A binder at this site has two chemical problems to solve at once. It must satisfy the backbone hydrogen-bonding groups along an exposed β-strand, and it must cover an adjoining helical surface where aromatic and aliphatic side chains lie among charged ones. The target is an AsnC family transcriptional regulator from an Oceanospirillaceae bacterium.

Target sequence: MGPMQEVQTVNTELDEFDKQIIRALQGNGRLTNVELADMANLSPSACHRRLKSLLEADYFDKFTGIVNPAHFGYTGTAIVSMRLDAQQEDLFQQFEDAVRLVPQVKACYLMTGEFDYQLTVIYKDTQHFEELYYKTLLRLPGVNTTKTQMVLRKVHNTQEVPIT

The starting design is a minibinder of 94 residues: SRAREPNPPSEAELRAFAEEWFRRNGIIPSEEELGLLMIYFAFMTREDIRAVLRGDSPYFRVQARLIRPAPDPADHEWAISLTWVKDPERAARR

Every structure and outcome here expresses how a computational model sees the interface, and none comes from an experiment. Each mutant is made from, and compared with, the best design so far, called the parent.

## Mutant 1: position 91

The first mutant has serine in place of Ala91, a residue in the binder's fourth helix that only grazes target Arg83, Asn144 and Thr145. Predicted binding stays about the same, so alanine remains. The serine forms a hydrogen bond to target Arg83, but binder Arg94 loses its backbone bond to that residue, perhaps making an even trade.

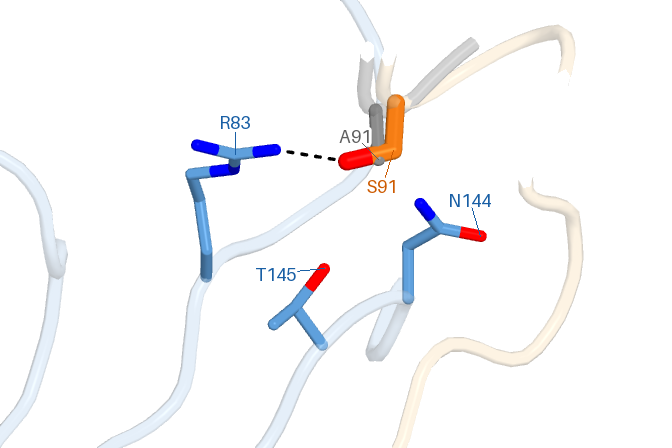
Serine (orange) in place of Ala91 (gray), with target Arg83, Asn144 and Thr145 in blue. Here and below, any dashes link polar atoms that lie close in one sampled model; the text goes by what most predictions agree on, which may be fewer bonds.

## Mutant 2: position 84

In the binder's second strand, histidine goes in place of Trp84, which lies against target Leu138 and Thr146 and pairs with the backbone of the latter. The replacement is predicted to strengthen binding greatly, and this mutant becomes the parent.

Histidine keeps the backbone pairing, hydrogen-bonds to target Tyr133 and nestles against Tyr133, Tyr134 and Leu138. Nearby, binder Lys86 gains contact with target Leu138 and hydrogen bonds to the backbones of Leu138 and Val143. A compact ring with polar nitrogens probably suits a spot that offers both nonpolar surface and a tyrosine hydroxyl.

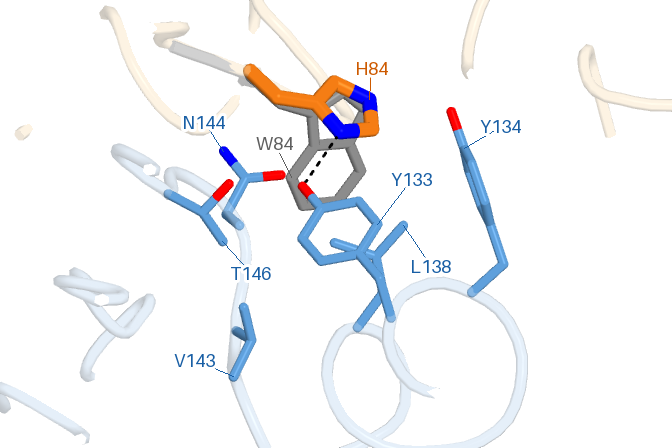
Histidine in place of Trp84, with target Tyr133, Tyr134, Leu138, Val143, Asn144 and Thr146.

## Mutant 3: position 84

Next comes phenylalanine in place of His84, the hydrogen-bonding partner of target Tyr133. Binding is predicted to weaken, and histidine stays. Phenylalanine still touches target Tyr133 and Leu138, but the bond to Tyr133 and contact with Tyr134 disappear, and binder Lys86 no longer rests on Leu138. An aromatic ring alone appears unable to match histidine.

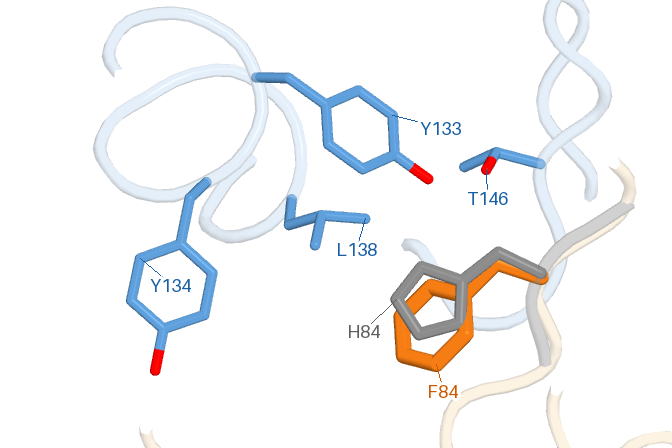
Phenylalanine in place of His84, with target Tyr133, Tyr134, Leu138 and Thr146.

## Mutant 4: positions 84 and 94

This mutant combines asparagine in place of His84, beside the target's two tyrosines, with glutamate in place of Arg94. That terminal arginine touches target Arg83, bonds to the backbone of target Leu84 and forms a salt bridge with Asp116. Together they are predicted to weaken binding sharply, and neither is kept.

Asparagine preserves the hydrogen bonds of histidine but loses its packing, while glutamate merely brushes target Arg83. Either the lost ring or the lost arginine contacts could be responsible, or both.

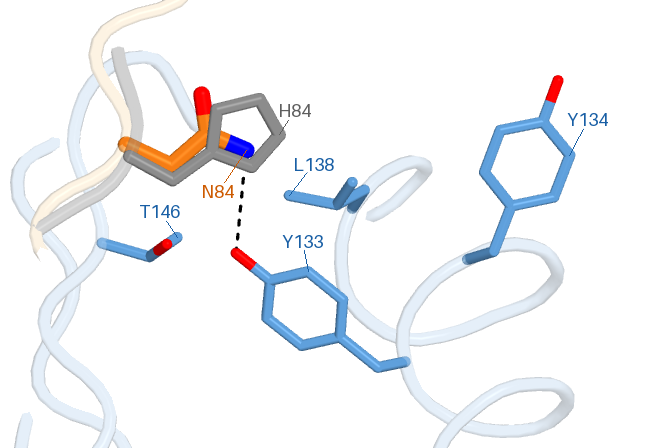
Asparagine in place of His84, with target Tyr133, Tyr134, Leu138 and Thr146.

## Mutant 5: positions 36 and 39

The binder's second helix receives isoleucine in place of Leu36 and methionine in place of Ile39. Both old residues contact target Met150, and Ile39 also meets Thr126. The pair is predicted to strengthen binding, and both pass into the new parent.

The earlier contacts persist, and Met39 additionally reaches target Tyr123. Its longer, flexible side chain may cover this largely nonpolar patch more fully, although the two replacements cannot be credited separately.

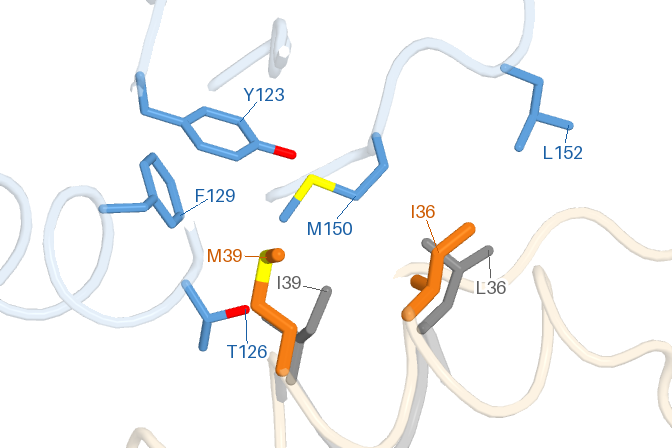
Isoleucine in place of Leu36 and methionine in place of Ile39, with target Tyr123, Thr126, Phe129, Met150 and Leu152.

## Mutant 6: position 87

Valine stands in place of Asp87, a loop residue whose backbone hydrogen-bonds to target Asn144. The prediction is weaker binding, so the parent keeps aspartate. Because the backbone bond survives, the contacts do not explain the result. Aspartate may simply suit the loop's shape better.

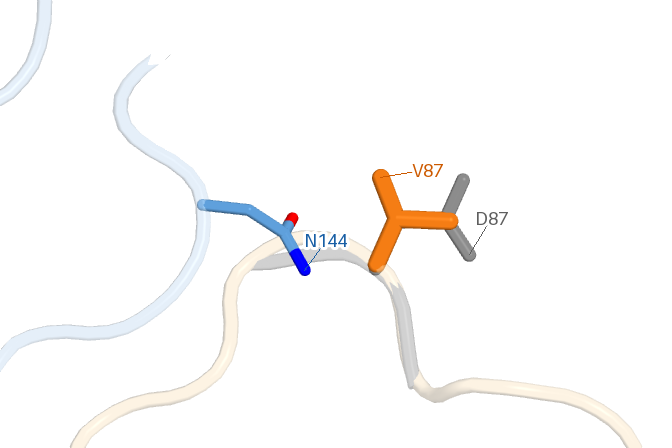
Valine in place of Asp87, with target Asn144.

## Mutant 7: position 68

Glycine goes in place of Arg68, which sits in the binder's first strand near the like charge of target Arg153. Little changes in predicted binding, and the parent stands. Glycine makes no lasting target contact. The repulsion may be mild, or its relief may be offset by glycine's poor fit in strands.

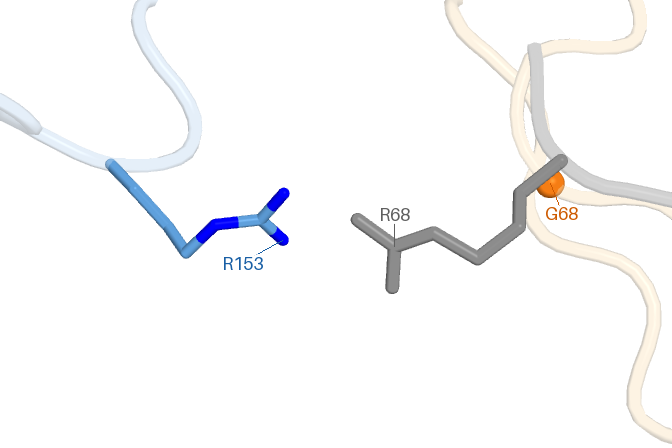
Glycine in place of Arg68, with target Arg153.

## Mutant 8: position 36

Here glutamine is in place of Ile36, which leans on target Met150. Binding is predicted to be much the same, and isoleucine is retained. Glutamine gives up Met150 and only skims target Leu152, suggesting that nonpolar contact from this position matters little.

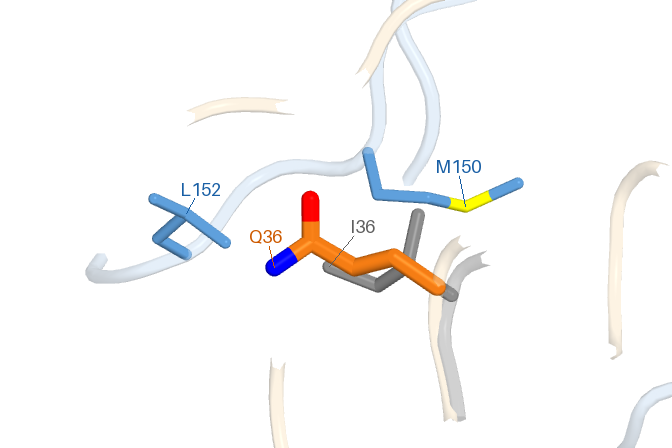
Glutamine in place of Ile36, with target Met150 and Leu152.

## Mutant 9: position 84

Phenylalanine in place of His84 returns, now in the parent carrying Ile36 and Met39, where histidine still bonds to target Tyr133. It is again predicted to weaken binding and is set aside. Binder Val85 gains contact with target Thr145, but this apparently cannot repay the lost Tyr133 bond and Tyr134 contact.

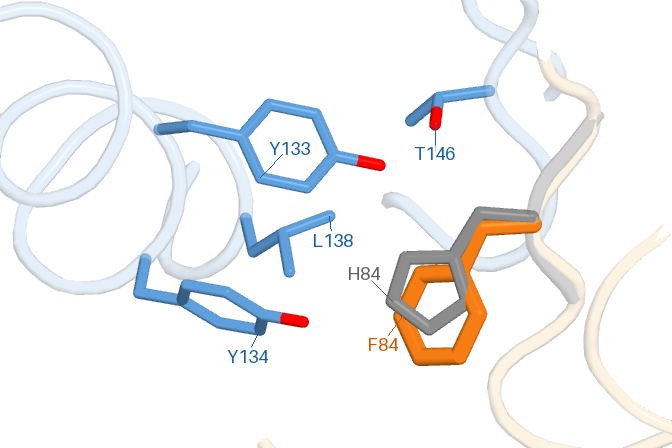
Phenylalanine in place of His84, with target Tyr133, Tyr134, Leu138 and Thr146.

## Mutant 10: positions 40 and 84

Leucine in place of Tyr40 accompanies glutamine in place of His84. From the second helix, Tyr40 lies against target Thr148 and Met150 and hydrogen-bonds to both backbones, while His84 touches target Tyr133, Tyr134 and Leu138. Predicted binding weakens, leaving the parent unchanged.

Leucine retains only the Met150 contact. Glutamine still bonds to and touches Tyr133 but misses Tyr134 and Leu138. Each does only part of its predecessor's job, so both may contribute.

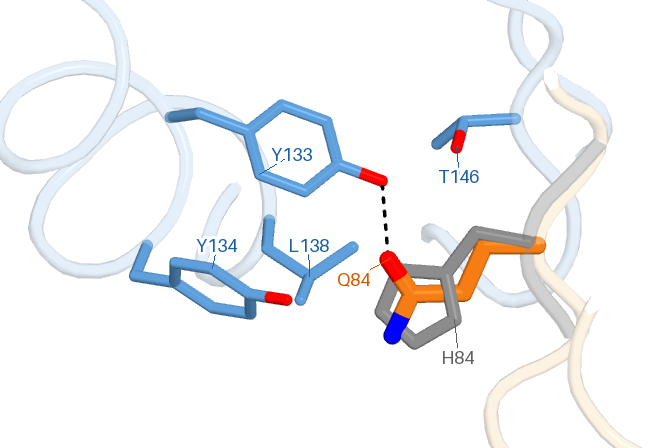
Glutamine in place of His84, with target Tyr133, Tyr134, Leu138 and Thr146.

## Mutant 11: position 82

The second strand takes aspartate in place of Leu82, whose backbone pairs with target Thr148. This is predicted to weaken binding severely, and leucine stays.

The pairing remains, but binder His84 no longer lies against target Tyr133, while binder Arg4 gains contact with Tyr134. Aspartate is charged and a poor strand former, so it may unsettle the strand that positions His84. A side chain can matter even when the residue's contact runs through its backbone.

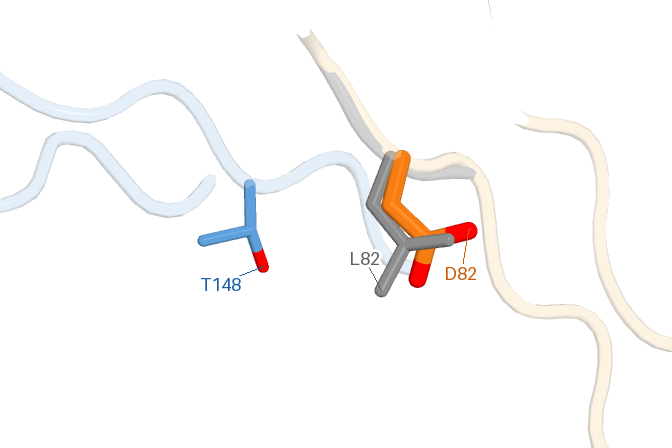
Aspartate in place of Leu82, with target Thr148.

## Mutant 12: positions 40 and 81

This mutant carries valine in place of Tyr40, the partner of target Thr148 and Met150, and threonine in place of Ser81, a strand residue in faint contact with target Lys147, Thr148 and Gln149. The combination is predicted to weaken binding and is dropped.

Threonine settles against Lys147 and Gln149, but valine has no stable contact with the target. Losing the tyrosine's reach and hydroxyl is the likelier cause, though neither replacement is tested alone.

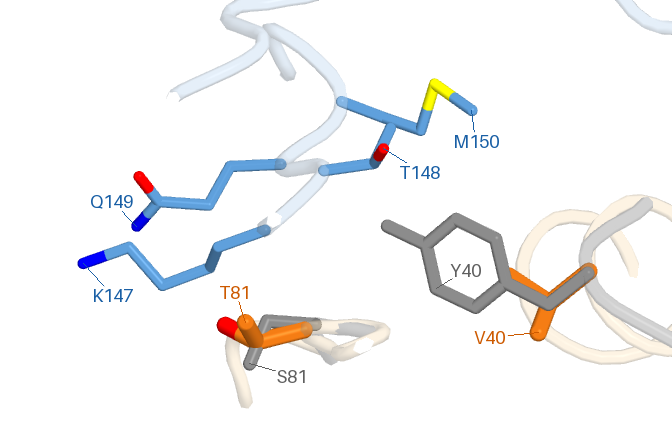
Valine in place of Tyr40 and threonine in place of Ser81, with target Lys147, Thr148, Gln149 and Met150.

## Mutant 13: position 4

Methionine goes in place of Arg4, a loop residue that forms a salt bridge with target Glu130 in this parent. Predicted binding holds roughly steady, and arginine remains. Methionine finds no lasting partner, which suggests that the bridge is worth little, as is common for charge pairs exposed to water.

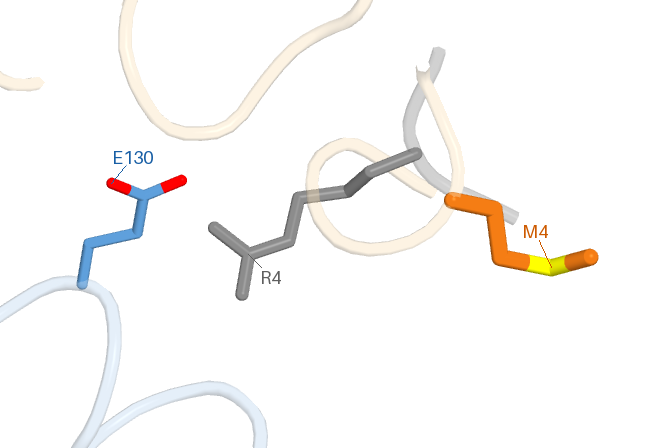
Methionine in place of Arg4, with target Glu130.

## Mutant 14: position 42

On the second helix, lysine appears in place of Ala42, which scarcely reaches target Thr126 and Glu130. No appreciable change in binding is predicted, so lysine is not adopted. It lies against Glu130 without forming a salt bridge, and that contact seems to add little.

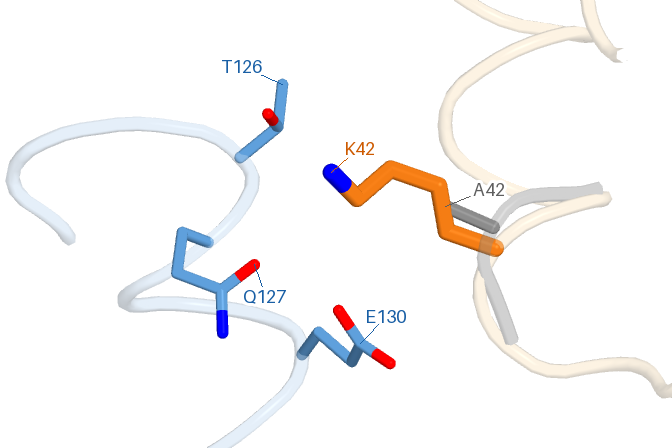
Lysine in place of Ala42, with target Thr126, Gln127 and Glu130.

## Mutant 15: position 32

The same helix takes glutamine in place of Glu32, which lightly touches target Leu152. The replacement is about neutral for predicted binding, and glutamate stays. Glutamine's contact is equally slight, so the charge here appears unimportant.

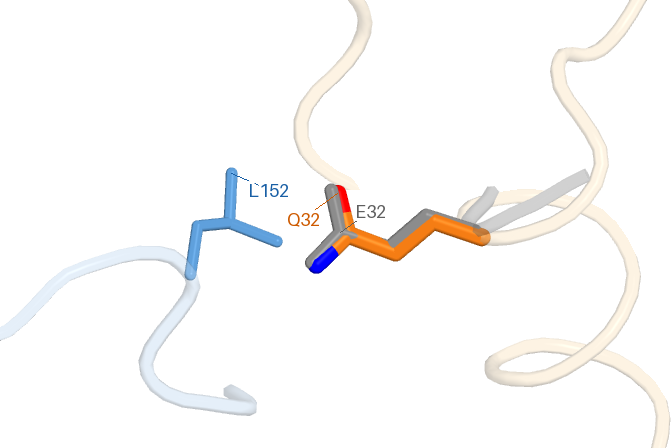
Glutamine in place of Glu32, with target Leu152.

## Mutant 16: position 90

In the fourth helix, lysine goes in place of Arg90, the salt-bridge partner of target Asp85. Mutant and parent are predicted to bind about equally well, and the parent is kept. Lysine makes the same bridge, so either positive side chain seems to serve.

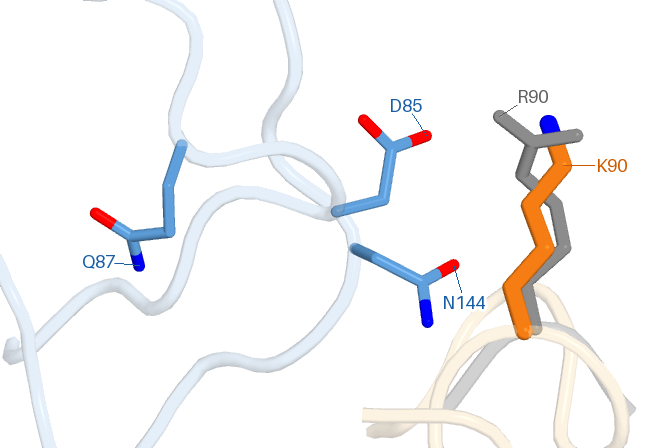
Lysine in place of Arg90, with target Asp85, Gln87 and Asn144.

## Mutant 17: position 43

Leucine is put in place of Phe43, a second-helix residue that contacts target Phe129, Glu130, Tyr133 and Tyr134, with its backbone hydrogen-bonded to Tyr134. Binding is predicted to strengthen, making this mutant the parent. Leucine has all the same partners, so the contacts leave the gain unexplained. A smaller aliphatic side chain may fit more comfortably among the target's rings.

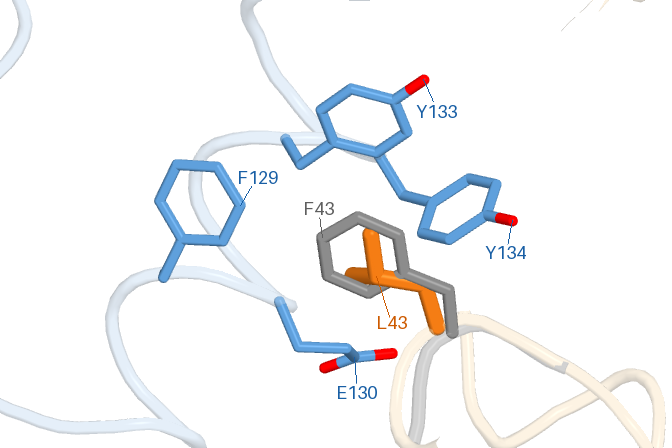
Leucine in place of Phe43, with target Phe129, Glu130, Tyr133 and Tyr134.

## Mutant 18: positions 83 and 84

Glutamate in place of Thr83 comes with leucine in place of His84. The threonine grazes target Thr145, Thr146 and Lys147, while the histidine touches target Tyr133 and Tyr134 and bonds to the former. These replacements are predicted to weaken binding, and neither is carried forward.

Glutamate remains as loosely engaged as threonine. Leucine meets target Tyr133 and Leu138 but lacks the side-chain hydrogen bond and the Tyr134 contact, and binder Lys86 stops resting on Leu138. The resemblance to the phenylalanine mutants points to position 84, without ruling out a cost from glutamate.

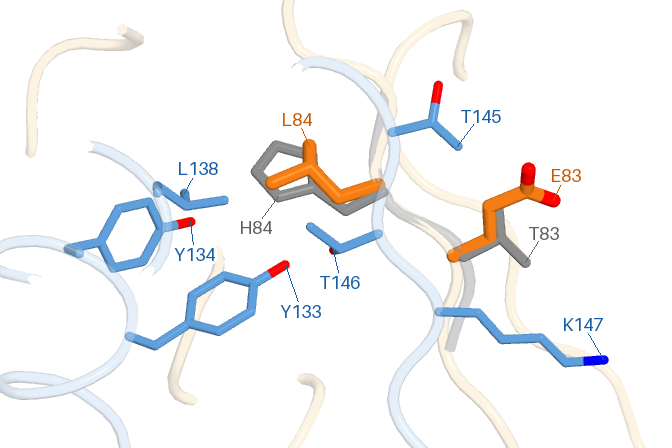
Glutamate in place of Thr83 and leucine in place of His84, with target Tyr133, Tyr134, Leu138 and Thr145 through Lys147.

## The resulting design

The best design overall is mutant 17, which differs from the start by carrying Ile36, Met39, Leu43 and His84. Its modelled interface is confident, and it is predicted to bind far more strongly than the starting design.

Final sequence: SRAREPNPPSEAELRAFAEEWFRRNGIIPSEEELGILMMYFALMTREDIRAVLRGDSPYFRVQARLIRPAPDPADHEWAISLTHVKDPERAARR

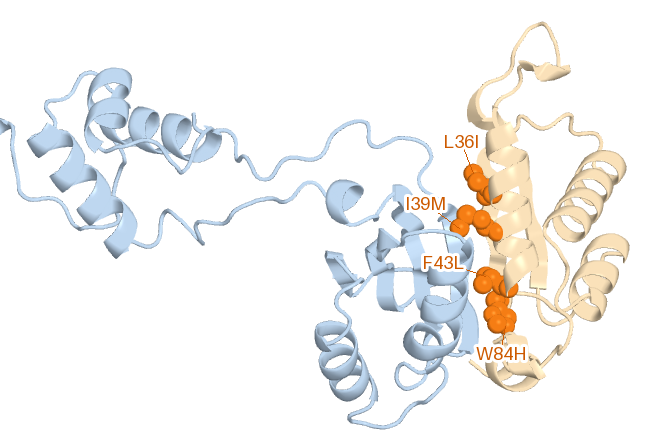
The whole final complex, with the target pale blue, the binder pale orange and the side chains that differ from the start as orange spheres.

## What this target wants

The predictions favor a binder whose backbone at positions 82, 84 and 86 pairs with target Thr148, Thr146 and Asn144. The clearest side-chain preference is histidine at 84, which both hydrogen-bonds to target Tyr133 and fits against Tyr133 and Tyr134. On the binder's second helix, they favor leucine over phenylalanine at 43, facing the target's aromatic patch. Paired replacements also point, less certainly, to a long nonpolar side chain at 39 and to tyrosine at 40, which reaches the target's backbone.

The predictions argue against tryptophan or phenylalanine at binder position 84, aspartate at 82 and valine at 87, and they suggest caution about shortening Tyr40 or reversing the charge of Arg94. The single replacements at binder positions 4, 32, 36, 42, 68, 90 and 91 make little predicted difference, so the priority appears to be a well-supported strand and closely fitting side chains at 39, 40, 43 and 84.